User: Which surface of the target, 2-iminobutanoate/2-iminopropanoate deaminase from Hyphomicrobiales, does this nanobody cover?

Target: MREVMSHKNGPVKFYSDVVKAKGTFLFLAGQVAQHADGSWAEGFEAQTELALTNLKKTLDLAGATIDDIVKVSVFMSDTRYGDIFNRIYGRVFTENKPVRTRIQCGLLAPECLIEIDVIAVVDSE

Starting nanobody: QVQLQESGGGVVGPGGSLRLACAFSGRTSRIRVMAWFRQTPGEERDFVAAIDMFDDTTSYGDFVEGRFTITRDNAKNTVNLQMNFLKPEDTADYYCAALVLRRANEYELYWGQGTQVTVSS

In silico complex, binder last:
Amino acid sequence: MREVMSHKNGPVKFYSDVVKAKGTFLFLAGQVAQHADGSWAEGFEAQTELALTNLKKTLDLAGATIDDIVKVSVFMSDTRYGDIFNRIYGRVFTENKPVRTRIQCGLLAPECLIEIDVIAVVDSE
Amino acid sequence: QVQLQESGGGVVGPGGSLRLACAFSGRTSRIRVMAWFRQTPGEERDFVAAIDMFDDTTSYGDFVEGRFTITRDNAKNTVNLQMNFLKPEDTADYYCAALVLRRANEYELYWGQGTQVTVSS
């Protein structure tokens, strides 16, 4: 069970202010834009798309989906990527949005432009 | 739960074209694969085409031989099957199917009601 909460009369945002959730917590490893063969998608837009695809596949491994995500942490290499990221992100997270933190930082592979870290909550069995 | 509704079936002459559509709704984030199957009376359902909803990888039954194309529209929650160069052998009921995640490594198939395609002279 999850409930999203946001300040009233504020701007439309890409995130909720609070998510209240109960169930089994899933902590995912950071998702980067590598194909199965280890090669990297080229460019920030392609890397964001592939990182999100990899995220969906990792959630699926645990029986979860994007709808189960309660928190997203985004690490990107350049502050100028913010609007590009939001356009792609907004197509994926449309309703009952998770809380979100985004930062610019160095990433540990020279090819890596973005890493996405999530926490999900699914109903207990 | 997921609801599937096919449309676009009909009658066409040999060599003709038809475009089938499948609208899907409900808990659509749990859909891993959308697919088309076909069935003639007294036969088992034959695989026609599938699309992986995470990465758009497609696959086709051998009998398709490049004549059909599966595509999707994420914004409209539809999957389409473009069928070209239709043959009398393609006459069948065509079913949309969804492979839906229930829990880790466990999937369930959902089926539409079917749409009839008839290829006749």

Reply: It covers a helical stretch carrying target T53, K56, K57, D60, L61 and A62, the following loop from G63 to T65, and D67 just beyond. Numbering is sequential along each chain, with no antibody scheme. All structures and outcomes here are computed from models of the interface, not measured.

User: The first candidate makes the nanobody replacements S29→D, R32→G, L101→N and A104→L. How does it fare?

Reply: Computed binding goes down sharply, and no reliable pose emerges. In CDR1, the original S29 hydrogen-bonds to target T65 and D67, and R32 forms a salt bridge with target D60. In CDR3, L101 rests on target D60 and G63, and A104 on A62. No single replacement can be blamed.

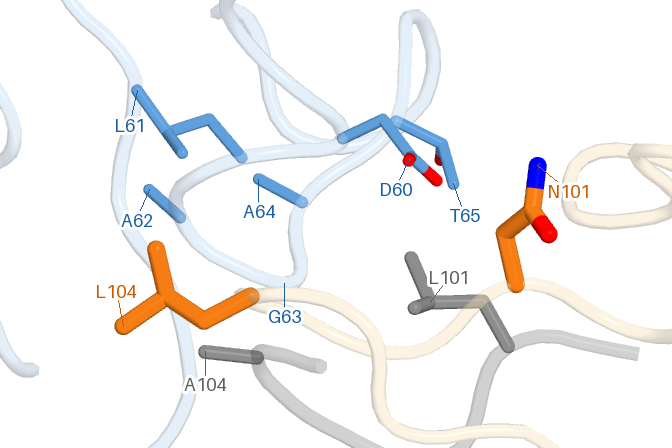
L101→N and A104→L near target D60 to T65, with old side chains gray, new ones orange and target residues blue. These views use one predicted model apiece and draw its polar contacts as dashes; a bond that most other predictions lack is treated as absent in the text.

User: What about R32→L alone?

Reply: It scores far below the start, with no dependable placement. Leucine has no charge to pair with target D60, suggesting that the salt bridge anchors the nanobody.

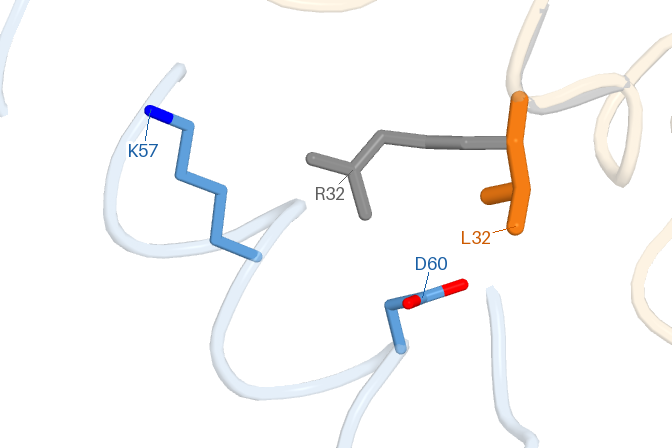
R32→L beside target K57 and D60.

User: And S29→K, R32→W, L101→Q and Y107→I?

Reply: Predicted binding is much weaker, and the pose is uncertain. Besides losing R32, this candidate removes the hydrogen bond from Y107, in CDR3, to target D60, though the effects cannot be separated.

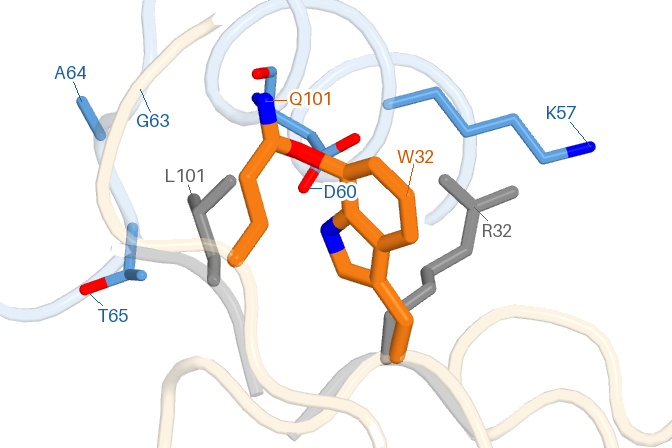
L101→Q and R32→W near target K57, D60 and G63.

User: What does F54→G do in CDR2?

Reply: Computed binding drops steeply, leaving no trustworthy pose. F54 lies against target K56, K57 and D60, while its backbone hydrogen-bonds to target T53. Glycine keeps the backbone, so the missing ring, or the added flexibility, probably explains the drop.

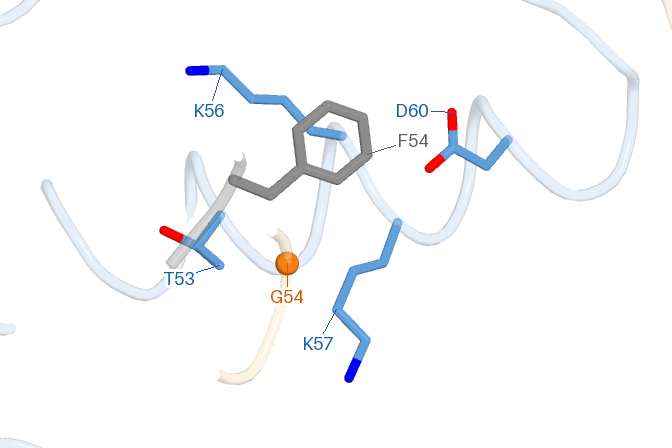
F54→G beside target T53, K56, K57 and D60.

User: How about Y107→D?

Reply: This scores far below the start, without a settled pose. Aspartate replaces a ring that hydrogen-bonds to target D60 with a short acidic group, which may repel it.

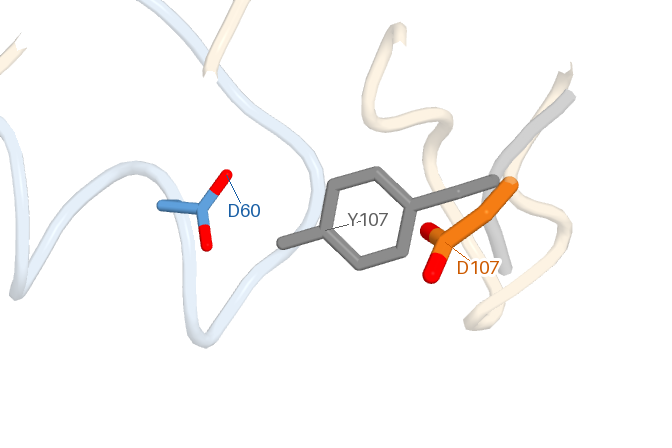
Y107→D beside target D60.

User: And R32→H?

Reply: Predicted binding is far weaker, with no convincing placement. Histidine is shorter than arginine and mostly neutral, so it probably cannot sustain the salt bridge to target D60.

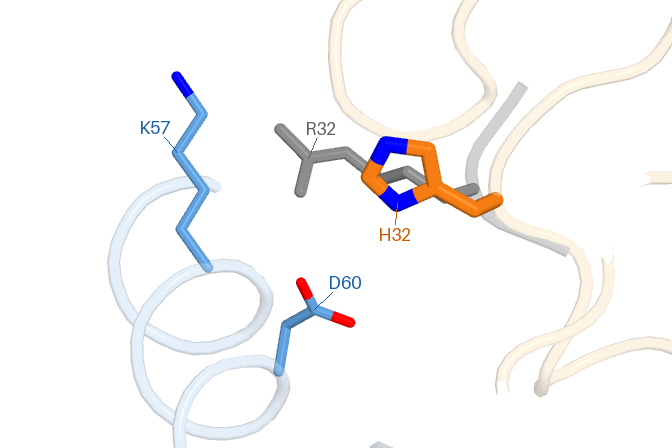
R32→H beside target K57 and D60.

User: What happens with R30→K, F54→H and L101→Y?

Reply: Computed binding goes down a long way, and the pose is unresolved. R30, in CDR1, normally hydrogen-bonds to the backbone of target G63 and leans on T65. Lysine may not reproduce that, but two packing residues change too.

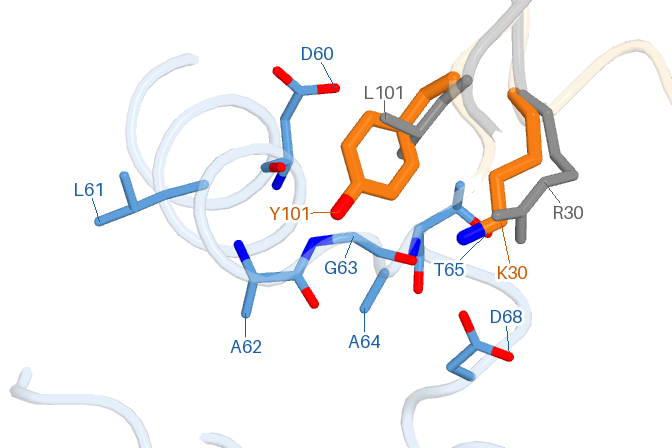
L101→Y and R30→K near target D60, G63 and T65.

User: Next, R30→H, F54→Q and R103→Y?

Reply: The candidate scores far below the start and lacks a credible pose. R103, in CDR3, only grazes target G63, so losing the R30 and F54 contacts is the likelier cause.

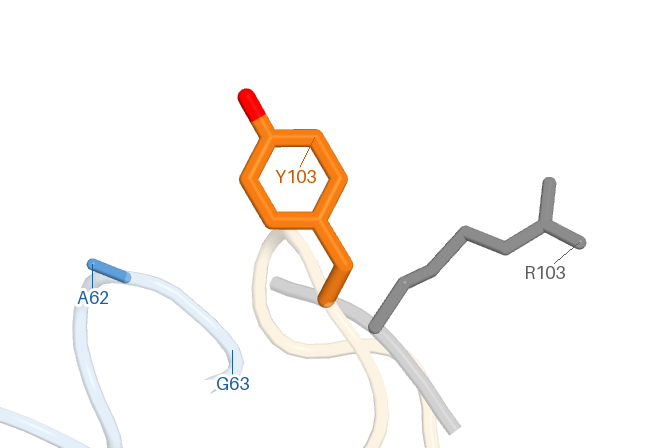
R103→Y beside target A62 and G63.

User: What of R32→Q, M53→L and F54→W?

Reply: Predicted binding weakens greatly, with no reliable pose. Nanobody M53 has no consistent target contact. Glutamine gives up the salt bridge to target D60, which could suffice, so tryptophan's own effect is unknown.

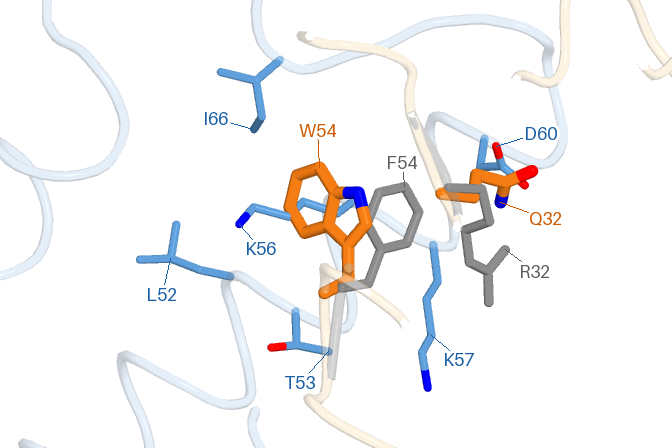
F54→W and R32→Q near target K56, K57 and D60.

User: And F54→Y?

Reply: Computed binding goes up, making this the running best. Tyrosine keeps the packing on target K56, K57 and D60 and the backbone bond to target T53, and adds a hydrogen bond to D60, presumably through its hydroxyl. Nanobody N105 gains a backbone-to-backbone hydrogen bond with target D60 and packs on L61, while nanobody D55 loses its salt bridge with target K57. The new contacts apparently outweigh that loss.

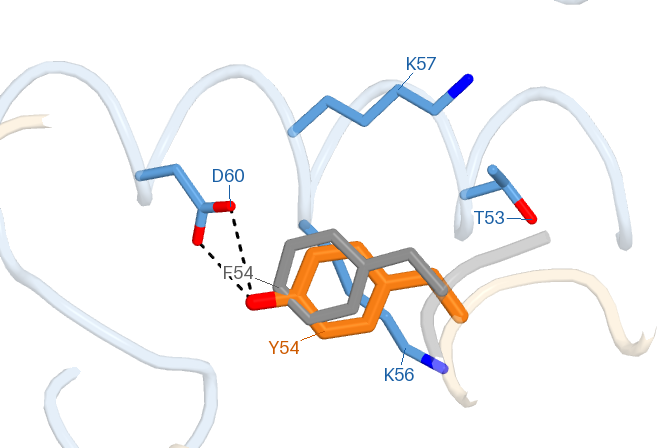
F54→Y beside target T53, K56, K57 and D60.

User: How do S29→L, T57→K and R103→G fare on that design?

Reply: They score above the running best, and all three carry forward. L29 trades serine's hydrogen bonds for packing on target T65 and D67, so those bonds seem dispensable. Nanobody position 57, in CDR2, has no lasting contact before or after, and G103 just brushes target D60 and G63. None can take the credit alone.

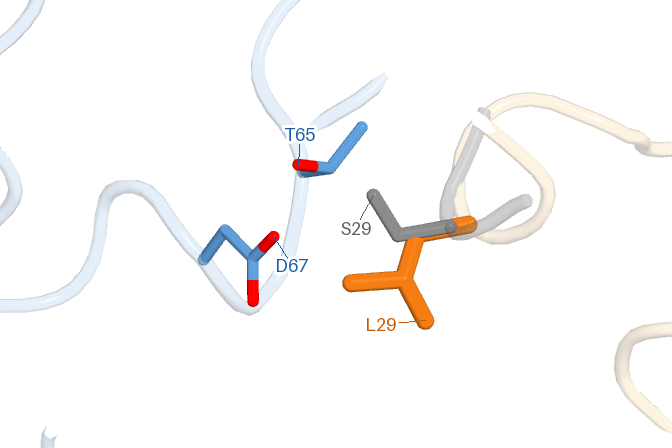
S29→L beside target T65 and D67.

User: What about D55→S, L101→P and G103→Q?

Reply: Predicted binding is much weaker than for the running best, and the pose is unclear. D55 and G103 make only glancing contacts. Proline may bend CDR3 and undo L101's packing on target D60 and G63, but it is not tested alone.

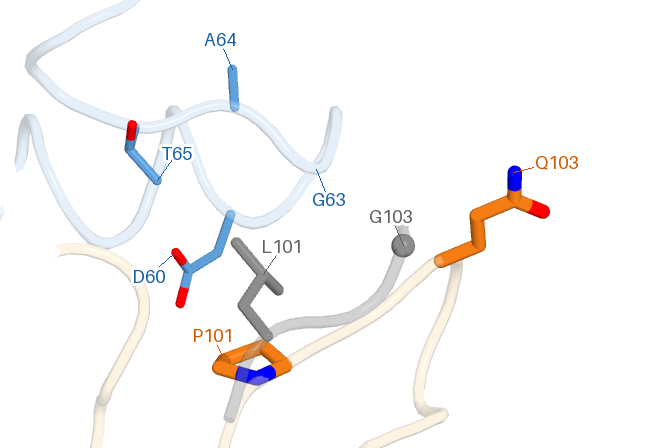
L101→P and G103→Q near target D60 and G63.

User: And R30→F, L101→N and A104→S?

Reply: Computed binding falls heavily, without a dependable pose. Phenylalanine's side chain cannot hydrogen-bond to target G63, and two nonpolar residues that cover target D60, G63 and A62 turn polar. Any of these might contribute.

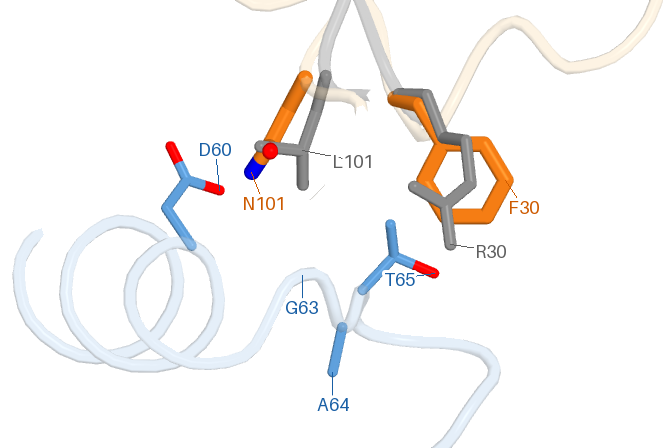
R30→F and L101→N near target D60, G63 and T65.

User: What does N105→G do?

Reply: It scores below the running best. The backbone hydrogen bond with target D60 survives, but the packing on target L61 disappears, suggesting that asparagine's side chain contributes too.

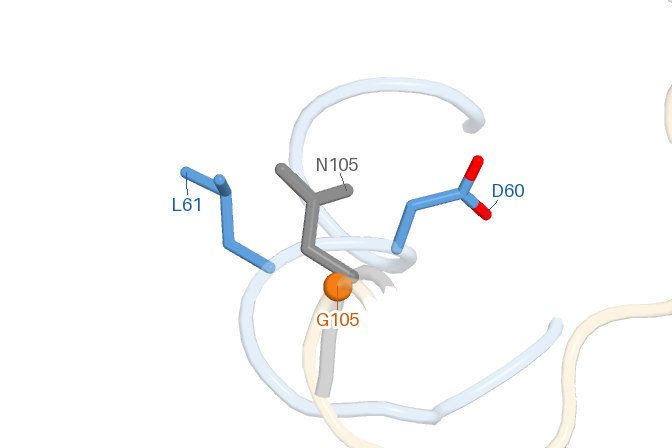
N105→G beside target D60 and L61.

User: How about G103→H, A104→M and Y107→H?

Reply: Predicted binding is far weaker, with no firm placement. Larger side chains might crowd target A62 and G63, and histidine may be a poor substitute for tyrosine against target D60. The cause stays open.

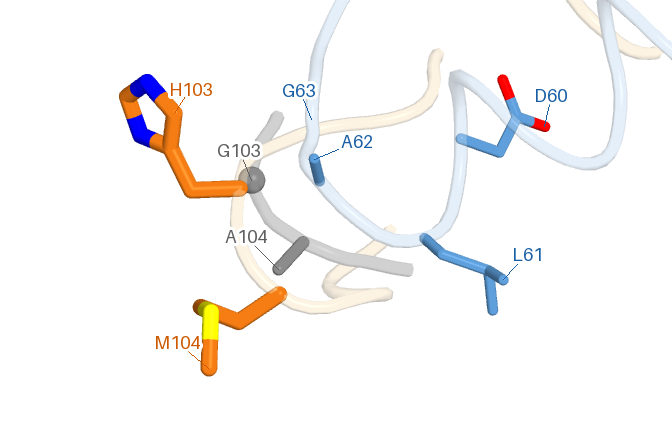
A104→M and G103→H near target D60, A62 and G63.

User: And R102→K, A104→P, E106→K and Y107→F, all in CDR3?

Reply: Computed binding goes up, and this becomes the running best. P104 rests on target A62 as alanine does, and F107 packs on target D60 in place of tyrosine's hydrogen bond. Positions 102 and 106 have no regular target contact before or after. Proline might stiffen the loop, but the contacts do not explain the gain.

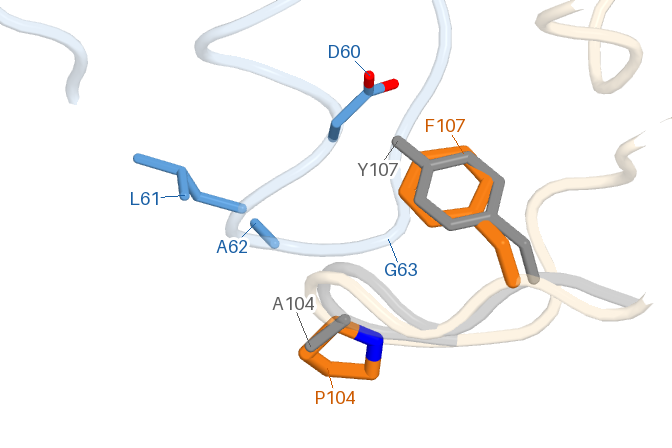
A104→P and Y107→F near target D60, L61 and A62.

User: What about L29→Q, R32→H and L101→Q?

Reply: This scores far below the running best and has no reliable pose. Both packing leucines turn polar. R32, which in the running best bridges to target D60 and packs on target K57 despite their like charges, becomes histidine, a replacement already costly by itself.

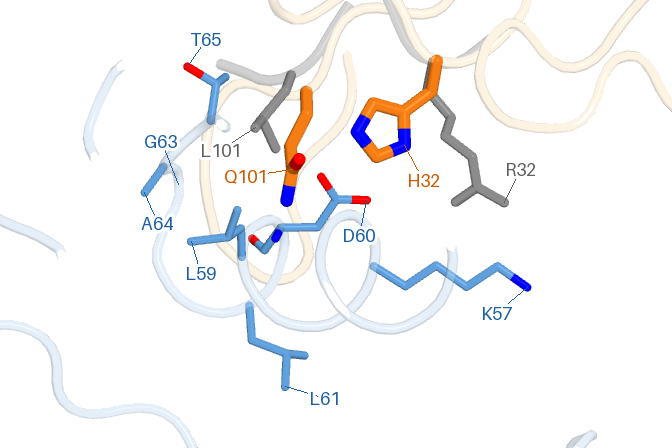
L101→Q and R32→H near target K57, D60 and G63.

User: Which design is best overall?

Reply: The one combining S29→L, F54→Y, T57→K, R102→K, R103→G, A104→P, E106→K and Y107→F. Its predicted binding is far stronger than the start's, though the modelled interface is only moderately confident.

Final nanobody: QVQLQESGGGVVGPGGSLRLACAFSGRTLRIRVMAWFRQTPGEERDFVAAIDMYDDKTSYGDFVEGRFTITRDNAKNTVNLQMNFLKPEDTADYYCAALVLKGPNKFELYWGQGTQVTVSS

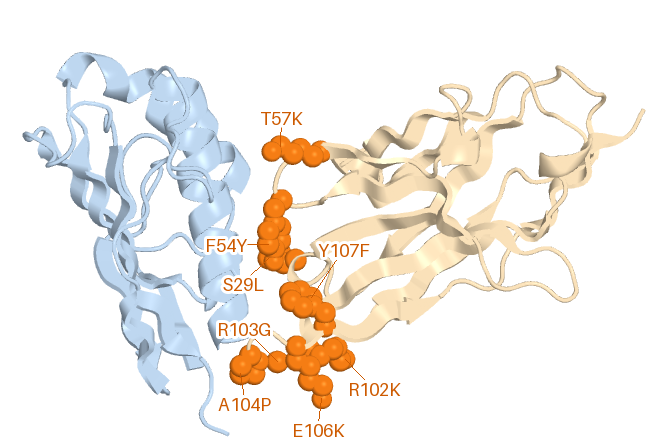
The whole final complex, with the target pale blue, the nanobody pale orange and side chains that differ from the start as orange spheres.

User: What does this target want from a binder?

Reply: The predictions favor surrounding target D60. On the nanobody, that means arginine at 32 for a salt bridge, tyrosine at 54 to add a hydrogen bond while covering target K56 and K57, and asparagine at 105, whose backbone bonds to D60 while its side chain meets target L61. At 107, a phenylalanine or tyrosine ring fits, and the hydroxyl appears optional.

With less certainty, since these positions change only in groups, they favor R30 bonding to target G63, L101 covering target D60 and G63, compact proline or alanine at 104 against target A62, and L29 on target T65 and D67.

They argue against replacing R32 with a neutral residue, stripping position 54 or 105 to glycine, and putting an acidic side chain at 107, next to target D60.